# Side-chain chemistry at a minibinder's interface with a tyrosine phosphatase

The site on the phosphatase domain of mouse tyrosine-protein phosphatase non-receptor type 11 posed a problem of mixed chemistry. Much of it was loop, with lysines and arginines interspersed among aromatic rings and exposed backbone, while the flanking helices carried glutamates. A binder had to cover nonpolar patches while satisfying the polar groups it displaced from water.

Target sequence: FWEEFETLQQQECKLLYSRKEGQRQENKNKNRYKNILPFDHTRVVLHDGDPNEPVSDYINANIIMPEFETKCNNSKPKKSYIATQGCLQNTVNDFWRMVFQENSRVIVMTTKEVERGKSKCVKYWPDEYALKEYGVMRVRNVKESAAHDYTLRELKLSKVGQGNTERTVWQYHFRTWPDHGVPSDPGGVLDFLEEVHHKQESIVDAGPVVVHCSAGIGRTGTFIVIDILIDIIREKGVDCDIDVPKTIQMVRSQRSGMVQTEAQYRFIYMAVQHY

Starting 94-residue minibinder: GKISLEEIEELAKQLRDSPLEIKIRMSNGKVRVAVRPIGSSDSDEKLLFELKNNSDDEALELYNILFDLFMSTDPDDQELTEEEKELLRKAIAN

Computed backbone of the complex, before any changes:
Amino acid sequence: FWEEFETLQQQECKLLYSRKEGQRQENKNKNRYKNILPFDHTRVVLHDGDPNEPVSDYINANIIMPEFETKCNNSKPKKSYIATQGCLQNTVNDFWRMVFQENSRVIVMTTKEVERGKSKCVKYWPDEYALKEYGVMRVRNVKESAAHDYTLRELKLSKVGQGNTERTVWQYHFRTWPDHGVPSDPGGVLDFLEEVHHKQESIVDAGPVVVHCSAGIGRTGTFIVIDILIDIIREKGVDCDIDVPKTIQMVRSQRSGMVQTEAQYRFIYMAVQHY
Amino acid sequence: GKISLEEIEELAKQLRDSPLEIKIRMSNGKVRVAVRPIGSSDSDEKLLFELKNNSDDEALELYNILFDLFMSTDPDDQELTEEEKELLRKAIAN
């Protein structure tokens, strides 16, 4: 496996897509990590900003589409994703602008707020039964439910002052990913992704599933790649050919560095085999 | 010469406001920290240091420590804990 991973790393080094919007001085404080920046051609562009402030359109996030869904006219659309970093204090409002604009109804959070004493994501949701305004967005936390590996939060998102804009957003917060490495058994992740899949499918016209960790490339990349591969198996059956390196390369063409470590790479194979 | 912990901390300080892109790579028990000008190719990459002869678990832990130290924009994450310093000192001595 490590030789396959090294080959992928060499192929990624040849991908030189522009990342100019994240490099702008005005956007530097919106990035959790200095050199983890969205590709310009797939970045989520926020449209509701001040037209006199062109950088108000920036968030560290990319749209991830499985290759075949953008080309198929008569097949059932496959889900798309938004891969993004964990919120900073100054980006929470922009995160909710993105969720509203893209009509996302499912958020997958793959980290705790703090891991190993380091901030990984600022709390961007209110306490259970509370309501909070995040700039032009209002979020109400209706209910939290705990499962073994994750917490599910039912959130109501609306635009302040526009009463017909409310929708439910479901936050699936996976809490049991180990501080170091990857889970030893993929079953918890697979059960979690099955719940996420059923929720996403149950919502008519839902936008992309938002997936985030800390930098938005490691765990985020791992969850997205596993989910894409599982969707292929659901559609084509257990005997279909699965090409993990090709799927990672396709995802990496849309956000740089997705799947950060060999351990994450091996975990993807473990998860697909277990399924 | 091997790099010292104090030199690693000083490099992290110097690079925070620099126009250089920082690359941290982990492979085969090694963690490598390199830089290149933003927008340049990998052929312009300059190695700053490497920590080698680590187990896979140790290398992953060092990778995470160095990733936060060099790359995080949060000032609180830019400081090493005493546990992290000890892990780096041990890896430097390898």

All structures and changes in binding described here came from computation, and none was checked by experiment. Each variant was built on, and compared with, the best design up to that point, called the incumbent.

## Variant 1: R16W+F67L

The predicted consequence of R16W+F67L was weakened binding. In the binder's first helix, Arg16 had only grazed target Lys34, whereas tryptophan lay against it and made a backbone hydrogen bond. In the second helix, Leu67 still touched target Tyr33 and Ile36, as phenylalanine had. However, the binder shifted, and its Leu15 and Ser18 lost their backbone bonds to Lys34. A bulkier residue at 16 or a smaller one at 67 could have unsettled the fit. The starting design remained the incumbent.

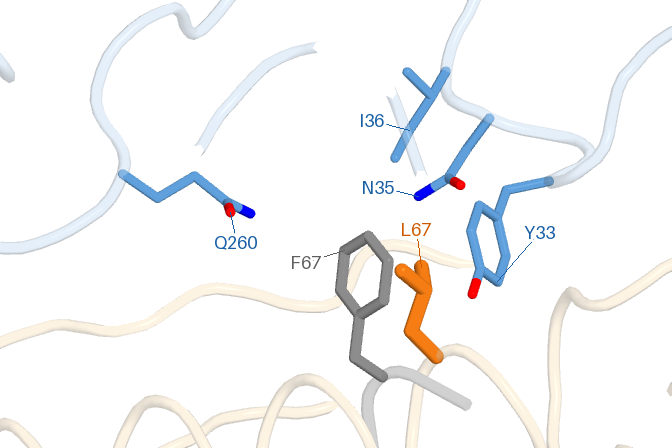
F67L near target Tyr33, Ile36 and Gln260, with the old side chain gray, the new one orange and target residues blue. Only one of the repeated predictions is pictured each time, with dashes for its possible hydrogen bonds; the text counts only contacts that most of the models share.

## Variant 2: M26E+N64S

Our model suggested that M26E+N64S enhanced recognition of the target. On the binder's first strand, Met26 had rested against target Thr261. Glutamate instead hydrogen-bonded to the backbone of target Glu262, despite their like charges. In the second helix, Ser64 gave up asparagine's marginal contacts with target Arg116, Asp179 and His180.

Binder Asn28 also gained a backbone bond to Glu262, binder Leu60 met Thr261, and binder Arg32 paired with target Glu6. Better anchoring around Glu262 may have helped, though neither substitution could be credited alone. Both were carried forward.

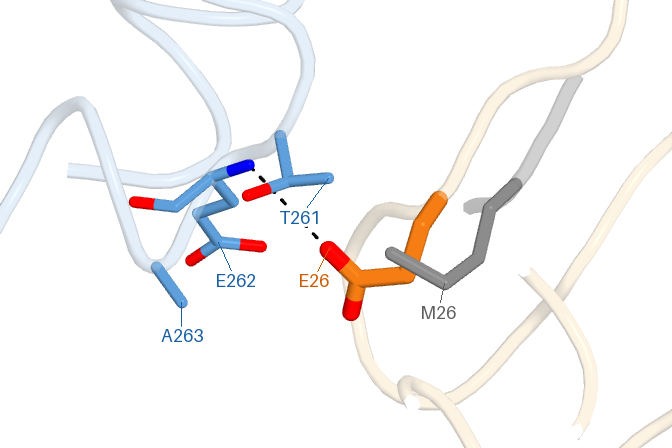
M26E beside target Thr261, Glu262 and Ala263.

## Variant 3: I22L+D56E

Carrying I22L+D56E, the binder formed a predicted interaction that roughly matched the incumbent's. Strand residue 22 kept its bond to target Asn35, which ran through backbone common to both side chains. In the second helix, the longer Glu56 reached target Arg266 for a salt bridge where aspartate had scarcely made contact. The loss of binder Glu26's backbone partner and of the salt bridge to target Glu6 may have offset this. Neither substitution was kept.

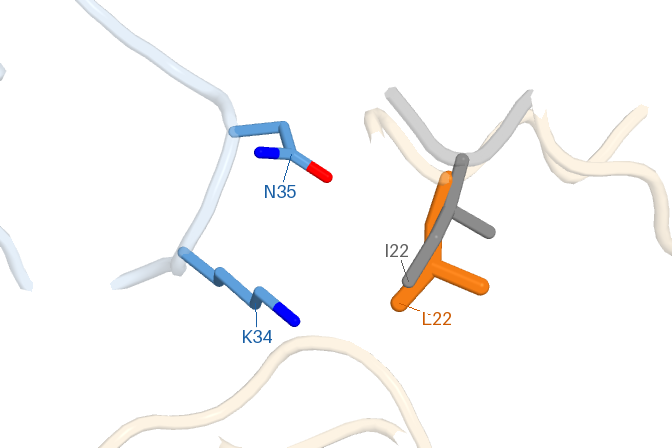
I22L beside target Lys34 and Asn35.

## Variant 4: D77N

The computed consequence of D77N was greatly weakened binding. Asp77, in the loop after the binder's second helix, had lain against target Lys118. Asparagine removed a negative charge beside that lysine, but the model could not place this variant reliably, so no contacts were available to explain the drop. The incumbent stood.

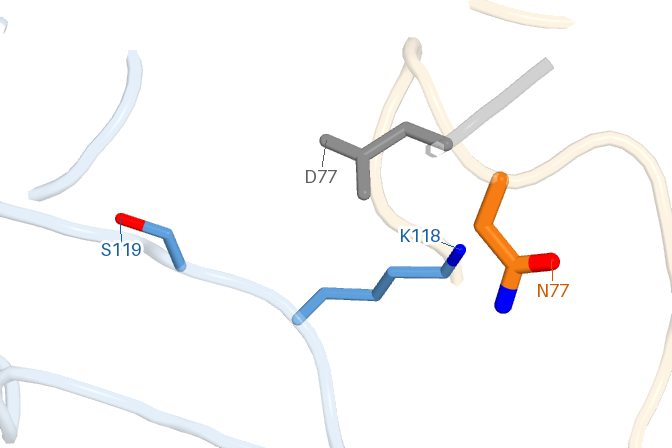
D77N with target Lys118 and Ser119.

## Variant 5: E61D+Y63I+S72F

Our model suggested that E61D+Y63I+S72F severely hindered recognition. In the binder's second helix, Glu61 had touched target His180, while Tyr63 had hydrogen-bonded to target Gln260 and leaned on it and Thr261. Binder loop residue Ser72 had sat against target Tyr33. The substitutions shortened one side chain, removed a hydroxyl-bearing ring and added bulk at a small position. With no trustworthy binding geometry, their effects could not be separated, and all were discarded.

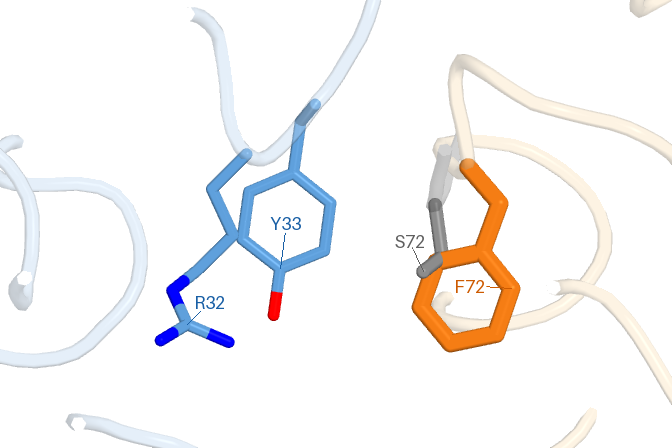
S72F near target Arg32 and Tyr33.

## Variant 6: D68G

Carrying D68G, the binder was predicted to interact more weakly than the incumbent. From the second helix, Asp68 had made a hydrogen bond to target Tyr33 and a salt bridge to target Lys120. Glycine held no lasting contact. Losing a carboxylate that served both partners was the likely cause, although glycine can also loosen a helix. Aspartate was retained.

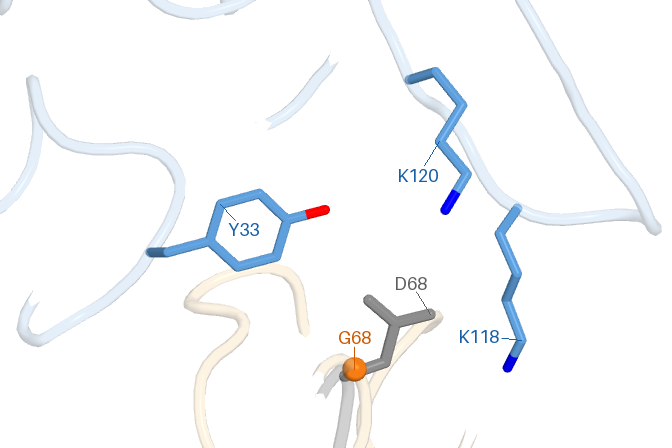
D68G facing target Tyr33, Lys118 and Lys120.

## Variant 7: E61L

The predicted consequence of E61L was strengthened binding. Like the glutamate before it, this second-helix leucine lay against target His180. Binder Asp57 gained a hydrogen bond to the same histidine, while the salt bridge to target Glu6 disappeared. Leucine probably covered the ring without the cost of stripping water from a carboxylate. This variant became the incumbent.

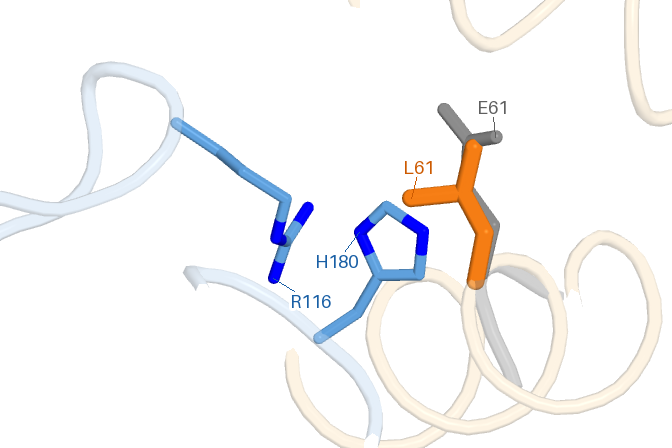
E61L beside target Arg116 and His180.

## Variant 8: L15V+F67Y+E79D

Our model suggested that L15V+F67Y+E79D hindered recognition. Binder Val15, in the first helix, and Asp79, in a loop, preserved backbone bonds to target Lys34 and Lys118, respectively. Binder Tyr67 kept phenylalanine's contacts with target Tyr33 and Ile36 and added a hydrogen bond to Gln260, but no longer touched Ala215. A hydroxyl may have suited this nonpolar patch poorly, or valine may have strained its helix; the contacts did not settle it. The incumbent was unchanged.

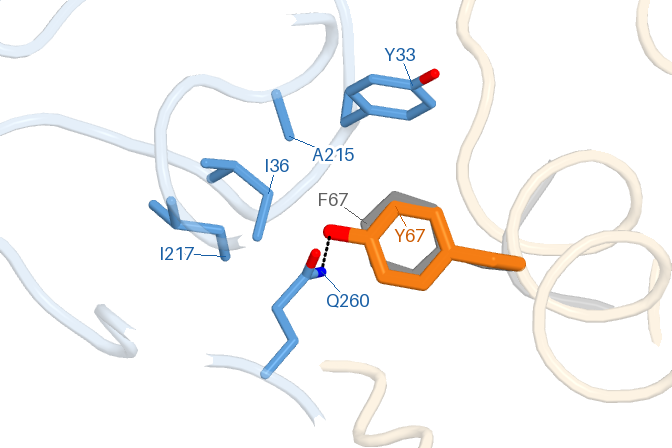
F67Y among target Tyr33, Ile36, Ala215, Ile217 and Gln260.

## Variant 9: L15E

Carrying L15E, the binder formed a weaker modelled interaction than the incumbent. Leu15 had bonded to target Lys34 through its backbone, but glutamate made no sustained contact. The binder moved, its Arg16 and Ser18 also released Lys34, and its Glu21 lost a salt bridge to target Arg19. New contacts with target Trp2, Lys34 and Asn35 evidently did not compensate. Leucine may have been holding the end of the first helix in position, and it was kept.

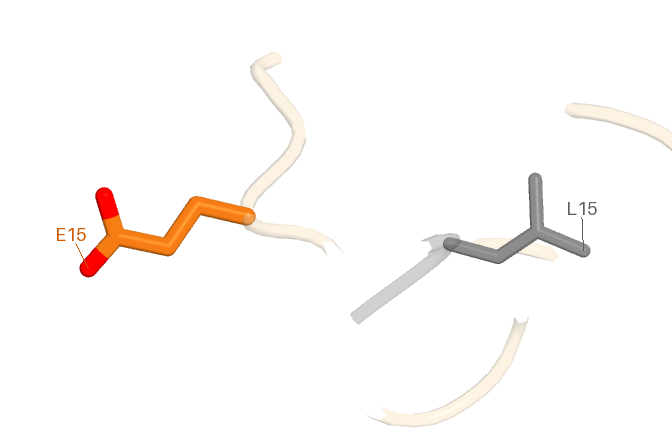
L15E, with the old binder laid onto the new pose and no target residue close enough to draw.

## Variant 10: L60N+D77N

The expected consequence of L60N+D77N was weakened binding. In the binder's second helix, Leu60 had spanned target Gly181, Thr261 and Ala263, whereas asparagine touched only Gly181. Binder Asn77 stayed against target Lys118 and hydrogen-bonded to the Ser119 backbone. Farther away, binder Glu21 and Ile22 lost contact with target Asn35, and the Arg19 salt bridge broke. Reduced nonpolar coverage, combined with this disturbance of the strand, may have been responsible. The pair was dropped.

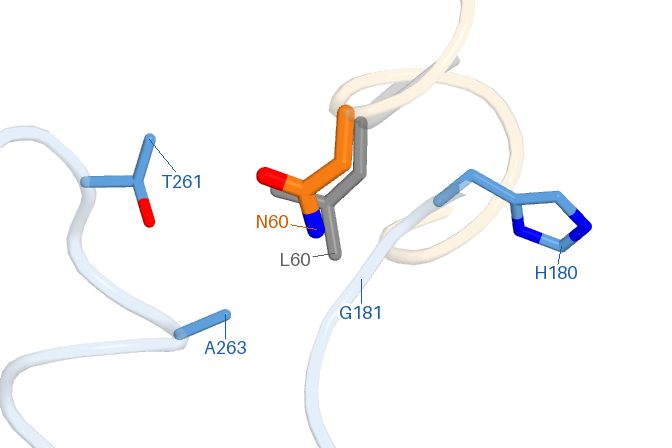
L60N near target His180, Gly181, Thr261 and Ala263.

## Variant 11: D77N

Our model suggested that D77N, now in a binder containing Leu61, had little effect on recognition. Asn77 kept aspartate's contact with target Lys118 and added the Ser119 backbone bond, while binder Arg16 lost its bond to target Lys34. The severe result of variant 4 therefore seemed to reflect sequence context or uncertain modelling more than a need for charge here. The comparison also implicated L60N in variant 10. The incumbent stayed.

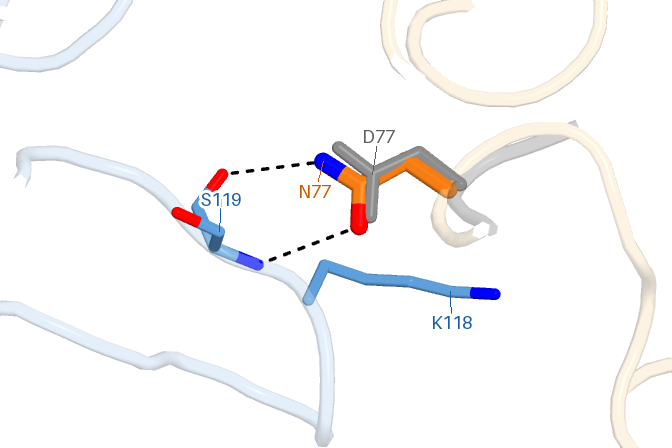
D77N beside target Lys118 and Ser119.

## Variant 12: E26Q+D42G

Carrying E26Q+D42G, the binder was predicted to bind about as well as the incumbent. On its first strand, glutamine removed the like-charge pairing with target Glu262 but also the bond to that residue's backbone, and only brushed target Phe5, Thr261 and Glu262. Binder Ser27 lost its Glu262 bond too. In a binder loop, Gly42 replaced aspartate's contact with target Cys13 by a hydrogen bond between backbones. These changes may have balanced, and neither substitution was adopted.

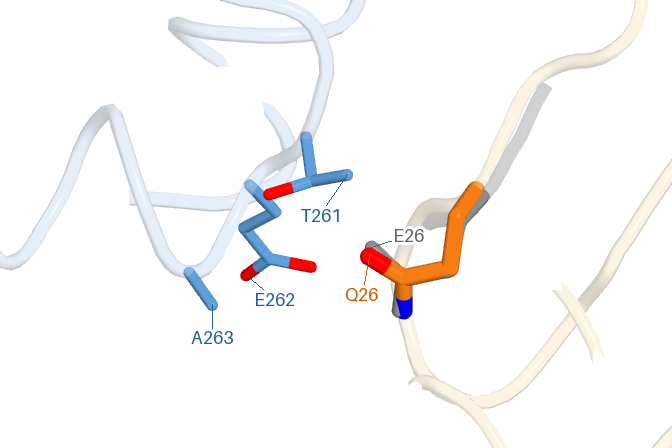
E26Q beside target Thr261, Glu262 and Ala263.

## Variant 13: L15A+T73D

The predicted consequence of L15A+T73D was much weaker binding. Binder loop residue Thr73 had hydrogen-bonded to the backbones of target Asn31 and Arg32 and nestled against Arg32 and Tyr33. Aspartate merely touched target Lys34. Binder Ala15 hardly reached that lysine, the backbone bonds from binder Arg16 and Ser18 vanished, and the target Arg19 salt bridge was lost. Unlike threonine's hydroxyl, a charged carboxylate cannot donate a hydrogen bond. Two neighboring anchors seemed to have failed together, in unknown proportion, and the variant was rejected.

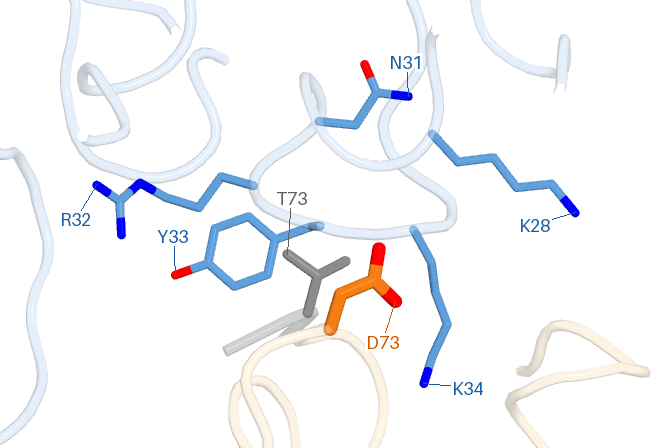
T73D near target Asn31, Arg32, Tyr33 and Lys34.

## Variant 14: D56R+D77N+E79K

Our model suggested that D56R+D77N+E79K enhanced recognition. In the binder's loop, Asn77 again added the bond to target Ser119, and Lys79 kept glutamate's backbone bond to target Lys118. In the second helix, Arg56 replaced aspartate's marginal contact with target Arg266 by bringing two positive charges together. The contacts did not explain the gain. Since D77N alone had been neutral on this incumbent, at least one other substitution presumably contributed. All three were carried forward.

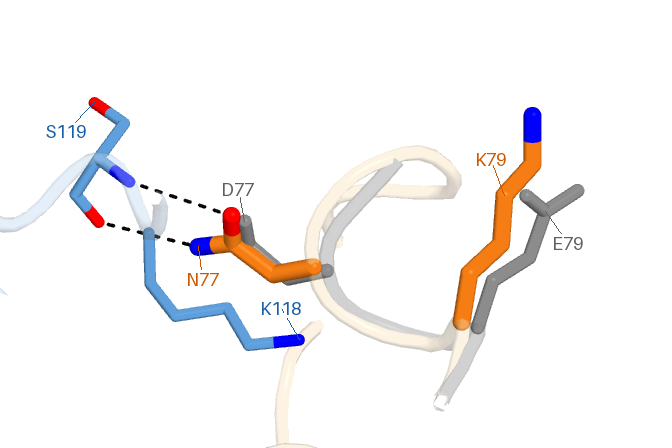
D77N and E79K beside target Lys118 and Ser119.

## Variant 15: K23F+L60N

Carrying K23F+L60N, the binder formed a computed interaction comparable to the incumbent's. Strand residue 23 had no consistent target contact as lysine or phenylalanine. Binder Asn60 again kept target Gly181 but lost Thr261 and Ala263. This time, binder Glu26 bonded to the target Glu262 backbone, and binder Ser27 and Arg32 made new contacts with target Glu6. These may have compensated, suggesting that the cost of losing Leu60 depended on context. The incumbent was retained.

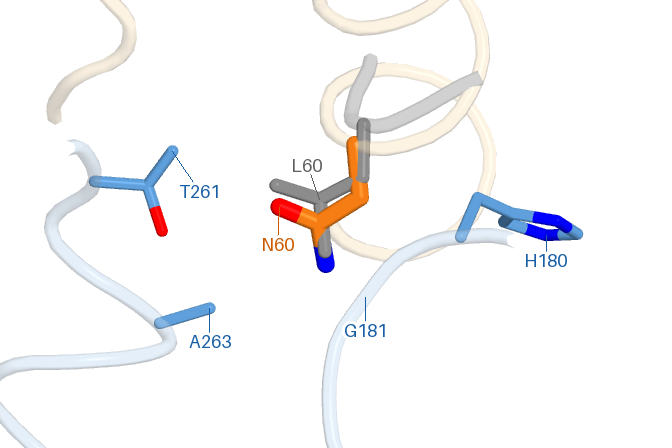
L60N with target His180, Gly181, Thr261 and Ala263.

## The resulting design

Variant 14 was the overall best, combining M26E+D56R+E61L+N64S+D77N+E79K. Its predicted binding was far better than the starting design's, and its interface was modelled with confidence.

Final sequence: GKISLEEIEELAKQLRDSPLEIKIRESNGKVRVAVRPIGSSDSDEKLLFELKNNSRDEALLLYSILFDLFMSTDPDNQKLTEEEKELLRKAIAN

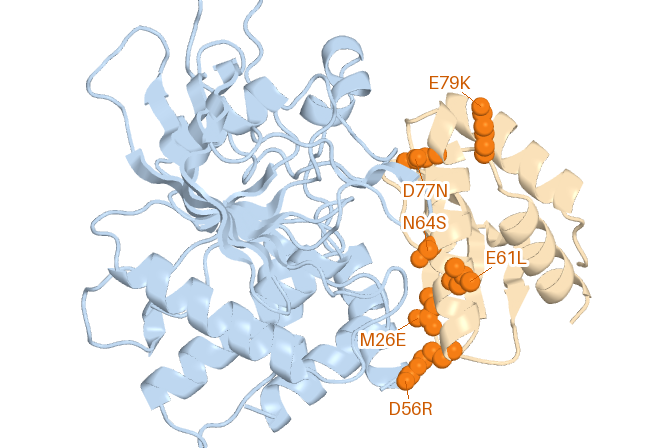
The final complex, with the target pale blue, the binder pale orange and side chains that differ from the start as orange spheres.

## What the predictions favored at this target

The clearest preferences were leucine at binder position 61 against target His180, aspartate at 68 for target Tyr33 and Lys120, and leucine at 15, where backbone bonds from binder residues 15, 16 and 18 held target Lys34.

On less direct evidence, the predictions favored nonpolar binder side chains at Phe67 and Met71 over target Tyr33 and Ile36, and at Leu60 over Thr261 and Ala263. Hydroxyls suited binder Tyr63, facing target Gln260, and Thr73, facing the Asn31 and Arg32 backbone. Binder residues 26 to 28 offered polar partners around target Glu262, while the untested binder Glu21 and Glu84 paired with target Arg19 and Lys118.

The predictions argued against glycine at binder position 68 and glutamate at 15, and more tentatively against replacing Phe67 or Thr73 or enlarging Ser72. Charge matching alone was a poor guide, since a variant with a new salt bridge to target Arg266 gained nothing, while the best design placed an arginine beside it.